Reshaping a nanobody against a TyeA family gatekeeper

The surface covered here is mostly helical, mixes charged, polar and hydrophobic side chains, and runs out to the end of the chain. It belongs to a TyeA family type III secretion system gatekeeper subunit from Spartinivicinus, and the binder is a nanobody. Every structure and binding effect described is computed, with nothing measured.

Target sequence: MYNKEQFFKDLLVLQDKSWVRANDIDNFVNALNLKDAEEVIGFLQQFKQLVREIPVEAFNDMDHRFNLLEAIQEALDIAIEKEEDELQ

Starting nanobody: QVQLVESGGGLVQAEGSLRLSCLVSGDTSDAIAWGWYRQAPGKQREFVARILSSGDIRYADSVRGRFTISKDNSKKTLYLQMGSLQPEDTAVYYCRLRSIDIYWGQGTQVTVSS

The two are predicted to dock like this:
Amino acid sequence: MYNKEQFFKDLLVLQDKSWVRANDIDNFVNALNLKDAEEVIGFLQQFKQLVREIPVEAFNDMDHRFNLLEAIQEALDIAIEKEEDELQ
Amino acid sequence: QVQLVESGGGLVQAEGSLRLSCLVSGDTSDAIAWGWYRQAPGKQREFVARILSSGDIRYADSVRGRFTISKDNSKKTLYLQMGSLQPEDTAVYYCRLRSIDIYWGQGTQVTVSS
């Protein structure tokens, strides 16, 4: 189970980038060795929700919070499309 | 929890039309995709159409131009309008909601006679 301690460690790694892209999220997720598209989608949705639960005031930069959430969403949409392609 | 109930299936002549409905109950605040899948006997379940929570719509190539997916948020109902039906569209049609978990309906049979 993805816990709060691991979440904050991962968040710090992503915040160290000046701009987070969907590919950066994808690389991060690939390092987790998740087994299939369903696990990837589930993780990304959970990660997005955990980021949304962080108070806005805890971020140093509101543009970075927005950027991170958009990158996660784009990665999520890509993962969903890949699953659909596998079932065509 | 979330429950999905399909309706609207039946027997229809080739070139005919059918409208499927999927009534969704429970908490859908975390839903990210609303979709239709189908499974013909002896075949793998296949993607038909879906709407993302963003509103983005995608169709399988085999149904594009003939089927229309839509959603009524006030009624919590997902629809699939099927037109120009052919015998190869014969299948059990399933509603699926992707949230944190995946939820499936029990399915509704669509049979297209030649």
């Amino acid at each position: 189970m993805y816990n709060k301690e691991q979440f904050f460690k991962d968040l710090l790694v992503l915040q160290d980038k000046s701009w987070v892209r969907a590919n950066d999220i994808d690389n991060f997720v690939n390092a987790l060795n998740l087994k299939d598209a369903e696990e990837v989608i589930g993780f990304l949705q959970q990660f997005k929700q955990l980021v949304r639960e962080i108070p806005v005031e805890a971020f140093n930069d509101m543009d970075h919070r927005f950027n991170l959430l958009e990158a996660i969403q784009e990665a999520l949409d890509i993962a969903i499309e890949k699953e659909e392609d596998e079932l065509q | 929890q979330v429950q999905l109930v399909e309706s609207g299936g039946g027997l229809v002549q080739a070139e005919g039309s059918l409208r499927l409905s999927c009534l969704v109950s429970g908490d859908t605040s975390d839903a990210i995709a609303w979709g239709w899948y189908r499974q013909a006997p002896g075949k793998q379940r296949e993607f038909v159409a879906r709407i993302l929570s963003s509103g983005d719509i995608r169709y399988a190539d085999s149904v594009r131009g003939r089927f229309t997916i839509s959603k009524d948020n006030s009624k919590k109902t997902l629809y699939l309008q099927m037109g120009s039906l052919q015998p190869e569209d014969t299948a059990v049609y399933y509603c699926r909601l992707r949230s944190i978990d995946i939820y499936w309906g029990q399915g509704t049979q669509v049979t297209v006679s030649s």

Residues are numbered sequentially along each chain, not by an antibody scheme. Each round makes replacements in the best nanobody so far, the incumbent, and is judged against it.

What does p.Arg50Met/p.Ile100Tyr do to the starting design? Prediction: binding is far weaker. The binder's Arg50, in CDR2, forms a salt bridge with target Glu84, while its Ile100, in CDR3, only grazes target Gln45. The variant cannot be placed reliably on the target. Losing the charge is a plausible cause, though the bulky tyrosine may contribute.

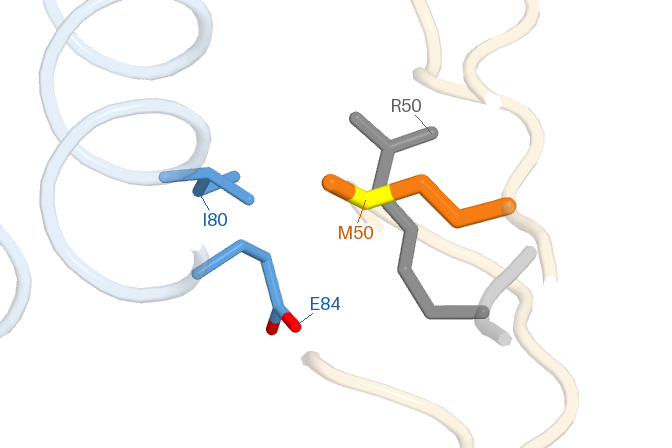
The p.Arg50Met replacement near target Ile80 and Glu84, with the old side chain gray, the new one orange and target residues blue. Here and below, any dashes link polar atoms that lie close in one sampled model; some don't hold up in repeat predictions, and the text doesn't count them.

How does p.Ser53Met/p.Asp101Gly fare? Prediction: it is a stronger binder and becomes the incumbent. Neither original residue touches the target steadily. In CDR2, the longer Met53 reaches target Gln73, while CDR3's Gly101 stays out of contact. The binder's Asp30 also gains a salt bridge to target Arg52. Either the added reach or the removal of a negative charge near an acidic target could be helping.

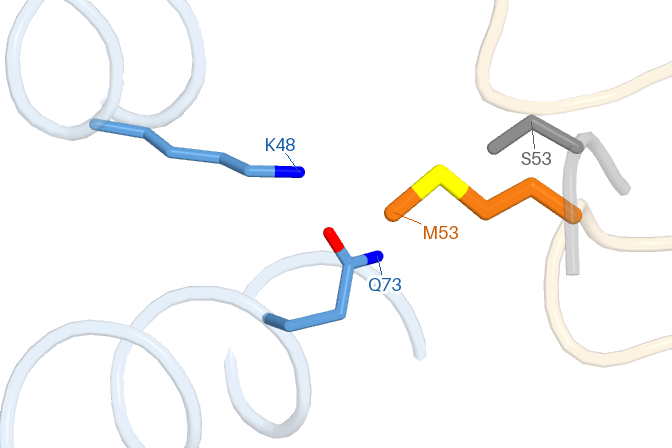
The p.Ser53Met replacement with target Lys48 and Gln73.

What follows from p.Asp30Asn/p.Leu52Ser? Prediction: the pair is about neutral, and the incumbent stays. In CDR1, Asn30 gives up the bridge to target Arg52, and its backbone hydrogen bonds to target Gln45. In CDR2, Ser52 trades leucine's packing against target Asp77 and Ile80 for a hydrogen bond to Asp77. Other binder residues pick up Ile80, but framework Phe47 loses target Leu87, so gains and losses may cancel.

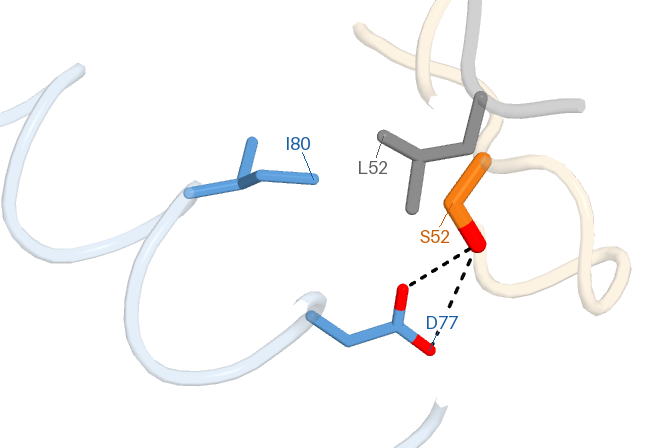
The p.Leu52Ser replacement beside target Asp77 and Ile80.

What is the effect of p.Ile32Pro/p.Arg98Pro? Prediction: binding is essentially unchanged, and neither proline is kept. In CDR1, Pro32 rests against target Gln45, Leu76 and Ile80, as isoleucine does. In CDR3, Pro98 makes only glancing contact, whereas arginine lies against target Ile41 and Ile80 and pairs with Glu83. That particular salt bridge appears dispensable.

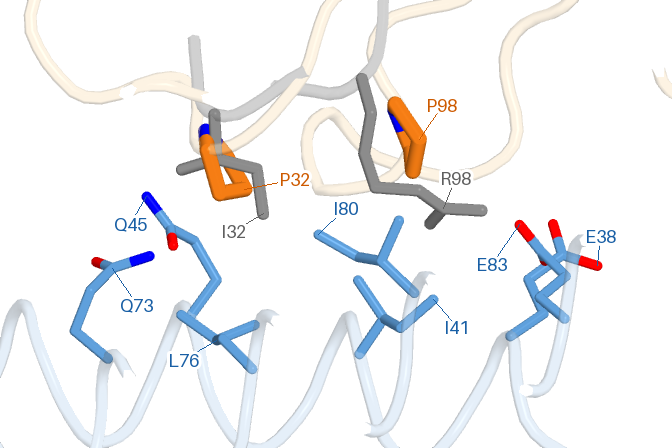
The p.Ile32Pro/p.Arg98Pro replacements with target residues including Ile41, Gln45, Leu76, Ile80 and Glu83.

How does p.Ala31Val/p.Arg98Leu compare? Prediction: the pair is beneficial, and both replacements carry forward. The binder's position 31, in CDR1, has no steady contact before or after. Leu98 drops the bridge to target Glu83 but keeps touching Ile41 and Ile80, hydrophobic neighbours that probably suit leucine better. The binder's Gln44 also gains contact with target Leu87. Neither replacement can be credited alone.

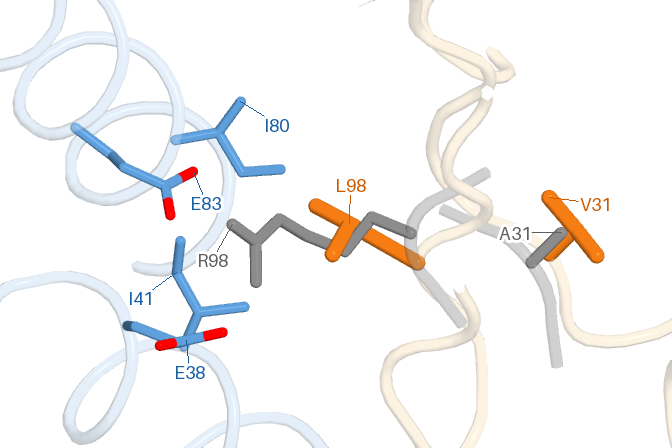
The p.Arg98Leu/p.Ala31Val replacements with target Glu38, Ile41, Ile80 and Glu83.

What happens with p.Arg96Leu/p.Ile100Val? Prediction: the variant is much less likely to bind. In the incumbent's CDR3, Arg96 pairs with target Glu83 and Ile100 leans on target Gln49. Leucine cannot form that salt bridge, and valine has less reach. No dependable binding arrangement emerges, and the lost charge is the likelier cause.

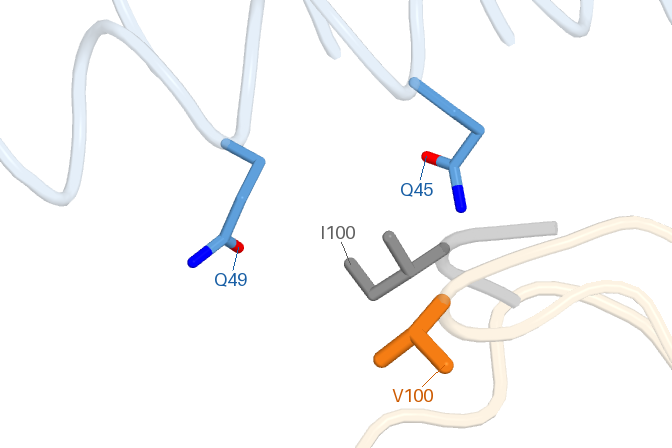
The p.Ile100Val replacement, overlaid on the earlier design's pose, with target Gln45 and Gln49.

Where does p.Arg58Leu/p.Arg96His lead? Prediction: it is strongly deleterious. The binder's Arg58, in CDR2, forms salt bridges with target Glu84 and Asp85 and hydrogen bonds to the backbone of Glu81. Leucine can do none of this, and histidine is a short, mostly uncharged substitute for the arginine facing target Glu83. The model finds no settled fit.

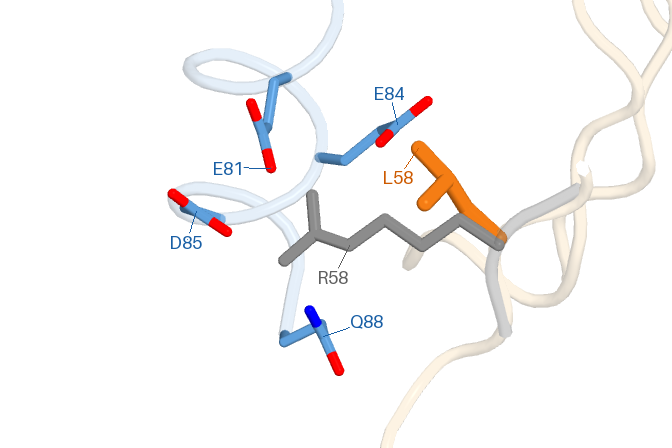
The p.Arg58Leu replacement, overlaid on the earlier pose, with target Glu81, Glu84, Asp85 and Gln88.

What does p.Arg50Leu do by itself? Prediction: binding is far weaker. Arginine both lies against target Glu84 and balances its charge, whereas leucine offers only a hydrophobic surface. This single replacement leaves the nanobody without a reliable placement, suggesting that the charge pair is an anchor.

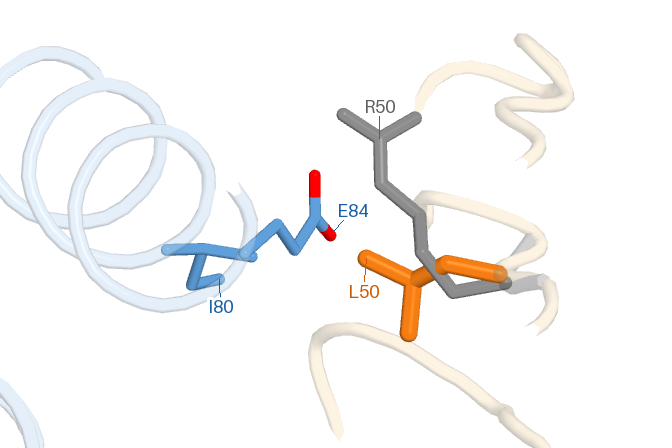
The p.Arg50Leu replacement, overlaid on the earlier pose, with target Ile80 and Glu84.

How does p.Leu98Pro perform? Prediction: it is a weaker binder. Leucine touches target Ile41 and Ile80, while proline holds no steady contact. The binder's Gln44 loses target Leu87 too, and a new bridge from its Arg96 to target Glu38 does not compensate. Proline was tolerated earlier, but against arginine and with a second replacement; this direct comparison suggests leucine's packing is useful.

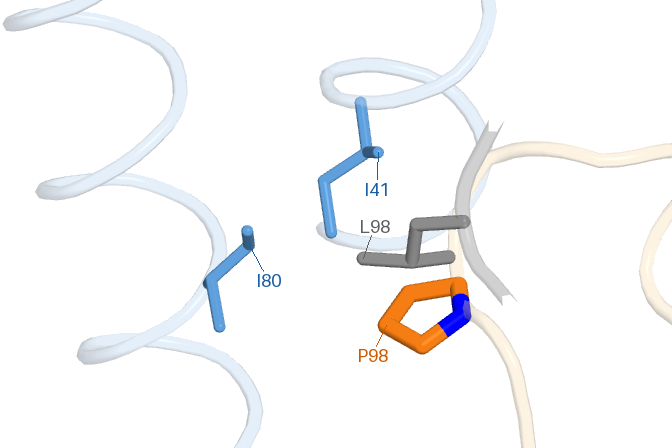
The p.Leu98Pro replacement with target Ile41 and Ile80.

What comes of p.Leu52Lys/p.Leu98Asn? Prediction: binding is about the same, so the incumbent stands. The binder's Lys52 exchanges contact with target Ile80 for salt bridges to Asp77 and Glu81. Its Asn98 only brushes target Ile41, Gln45 and Ile80, losing leucine's closer fit. The new charge pairs may offset the lost packing.

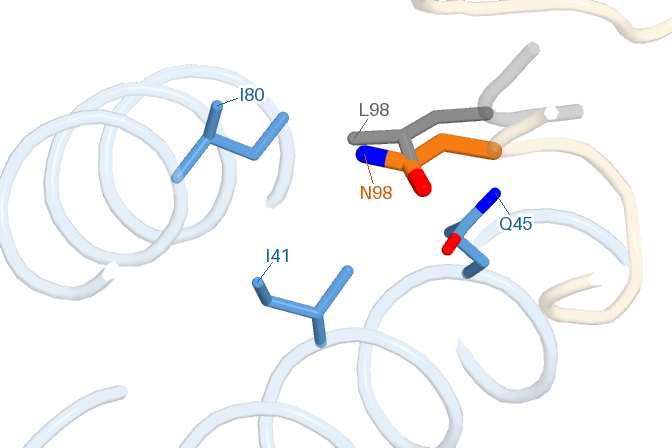
The p.Leu98Asn replacement with target Ile41, Gln45 and Ile80.

What about p.Arg50Phe/p.Arg58Gly? Prediction: the variant is far less likely to bind, with no clear position on the target. Both CDR2 arginines pair with target Glu84 in the incumbent. An aromatic ring supplies bulk without charge and glycine has no side chain, which probably leaves this acidic patch unmatched.

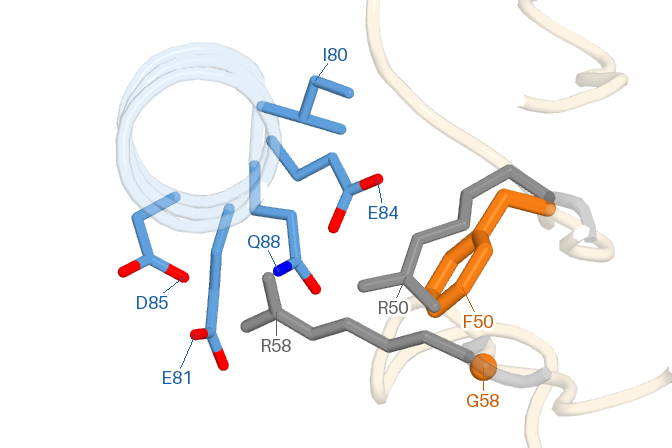
The p.Arg50Phe/p.Arg58Gly replacements, overlaid on the earlier pose, with target Ile80, Glu81, Glu84, Asp85 and Gln88.

How do the same positions respond to p.Arg50Ile/p.Arg58Ile? Prediction: the effect is strongly deleterious. Isoleucines cannot reproduce the salt bridges to target Glu84 and Asp85, and the modelled placement is again uncertain. Hydrophobic bulk seems a poor answer to carboxylates.

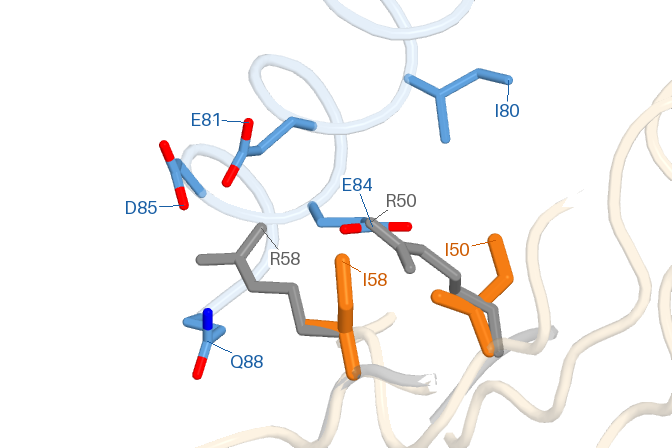
The p.Arg58Ile/p.Arg50Ile replacements, overlaid on the earlier pose, with target Ile80, Glu81, Glu84, Asp85 and Gln88.

What results from p.Asp30Ile/p.Leu98Pro? Prediction: binding is far weaker, and no trustworthy complex forms. The pair removes the residue bridging to target Arg52 and the one covering target Ile41 and Ile80. The drop exceeds that for proline alone, so isoleucine probably adds harm. Since asparagine was tolerated at binder position 30 in another pairing, polarity may matter more there than charge.

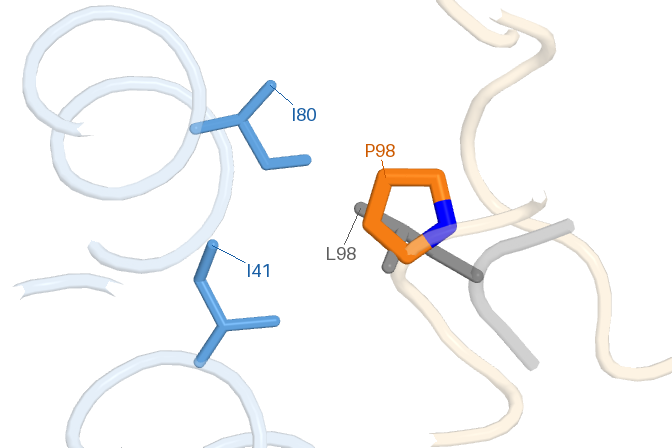
The p.Leu98Pro replacement beside target Ile41 and Ile80.

What does p.Arg96His do alone? Prediction: it makes a much weaker binder, lacking any dependable placement. Since binder position 98 became leucine, Arg96 has been the only salt bridge partner of target Glu83. Histidine probably lacks the reach and charge to take over, and this replacement could by itself account for the earlier result with p.Arg58Leu/p.Arg96His.

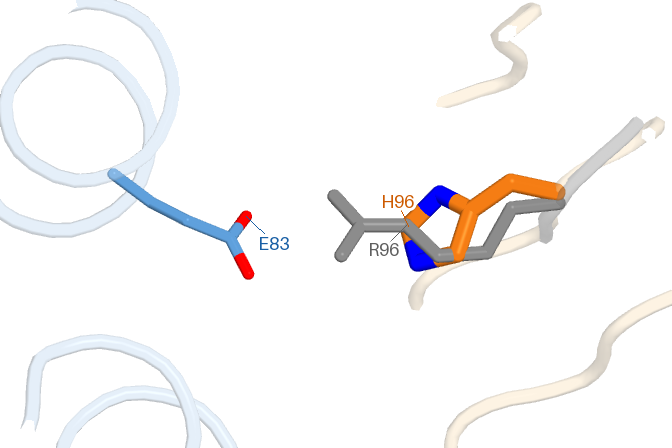
The p.Arg96His replacement, overlaid on the earlier pose, with target Glu83.

How does p.Arg58Thr/p.Ile100Phe turn out? Prediction: the variant is much less likely to bind. Threonine is polar but short and uncharged, so it cannot take over arginine's bridges to target Glu84 and Asp85. Phenylalanine puts a larger group where isoleucine meets target Gln49. Without a reliable modelled complex, either could be responsible.

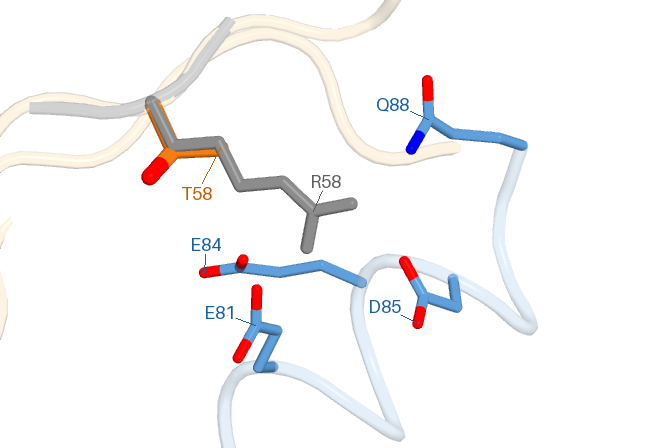
The p.Arg58Thr replacement, overlaid on the earlier pose, with target Glu81, Glu84, Asp85 and Gln88.

What changes with p.Ile102Thr? Prediction: binding is stronger, and this variant becomes the incumbent. In CDR3, isoleucine rests against the charged target Glu38, whereas threonine hydrogen bonds to target Gln45. The backbone of the binder's Gly101 now bonds to Gln45 too, although its Ile32 loses contact with that residue. A small polar side chain seems to suit this polar edge.

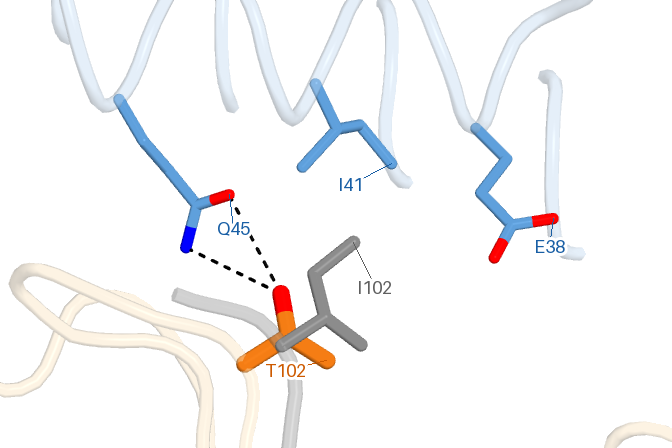
The p.Ile102Thr replacement with target Glu38, Ile41 and Gln45.

The best design overall carries p.Ala31Val/p.Ser53Met/p.Arg98Leu/p.Asp101Gly/p.Ile102Thr. It is expected to be a far stronger binder than the start, though its modelled interface is only moderately certain.

Final nanobody: QVQLVESGGGLVQAEGSLRLSCLVSGDTSDVIAWGWYRQAPGKQREFVARILMSGDIRYADSVRGRFTISKDNSKKTLYLQMGSLQPEDTAVYYCRLLSIGTYWGQGTQVTVSS

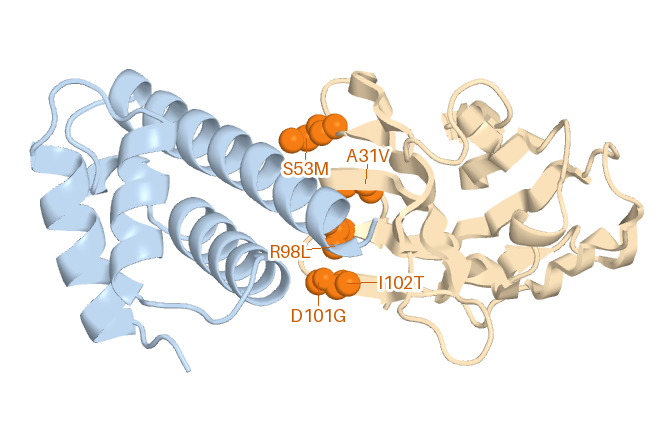
The whole final complex, with the target pale blue, the binder pale orange and side chains that differ from the start as orange spheres.

The predictions favor, above all, long, positively charged side chains facing the target's Glu83, Glu84 and Asp85. Keep the binder's Arg50 and Arg96, since a single replacement at either is strongly deleterious in the model. Arg58 looks worth keeping too, although it is only ever replaced alongside another residue.

Around that core, they favor a hydrophobic side chain such as leucine at binder position 98, against target Ile41 and Ile80, and a small hydrogen bonding one at 102, facing target Gln45. Met53 near target Gln73 and Gly101 are supported as a pair. The framework's Tyr37, Gln44 and Phe47 cover target Leu87, and Ala60 and Asp61 meet target Gln88, but none is tested by replacement. Binder positions 32 and 52 appear more forgiving, at least in the pairings tried. Avoid uncharged substitutes for the core arginines, proline in place of Leu98, and probably a hydrophobic residue at binder position 30, opposite target Arg52.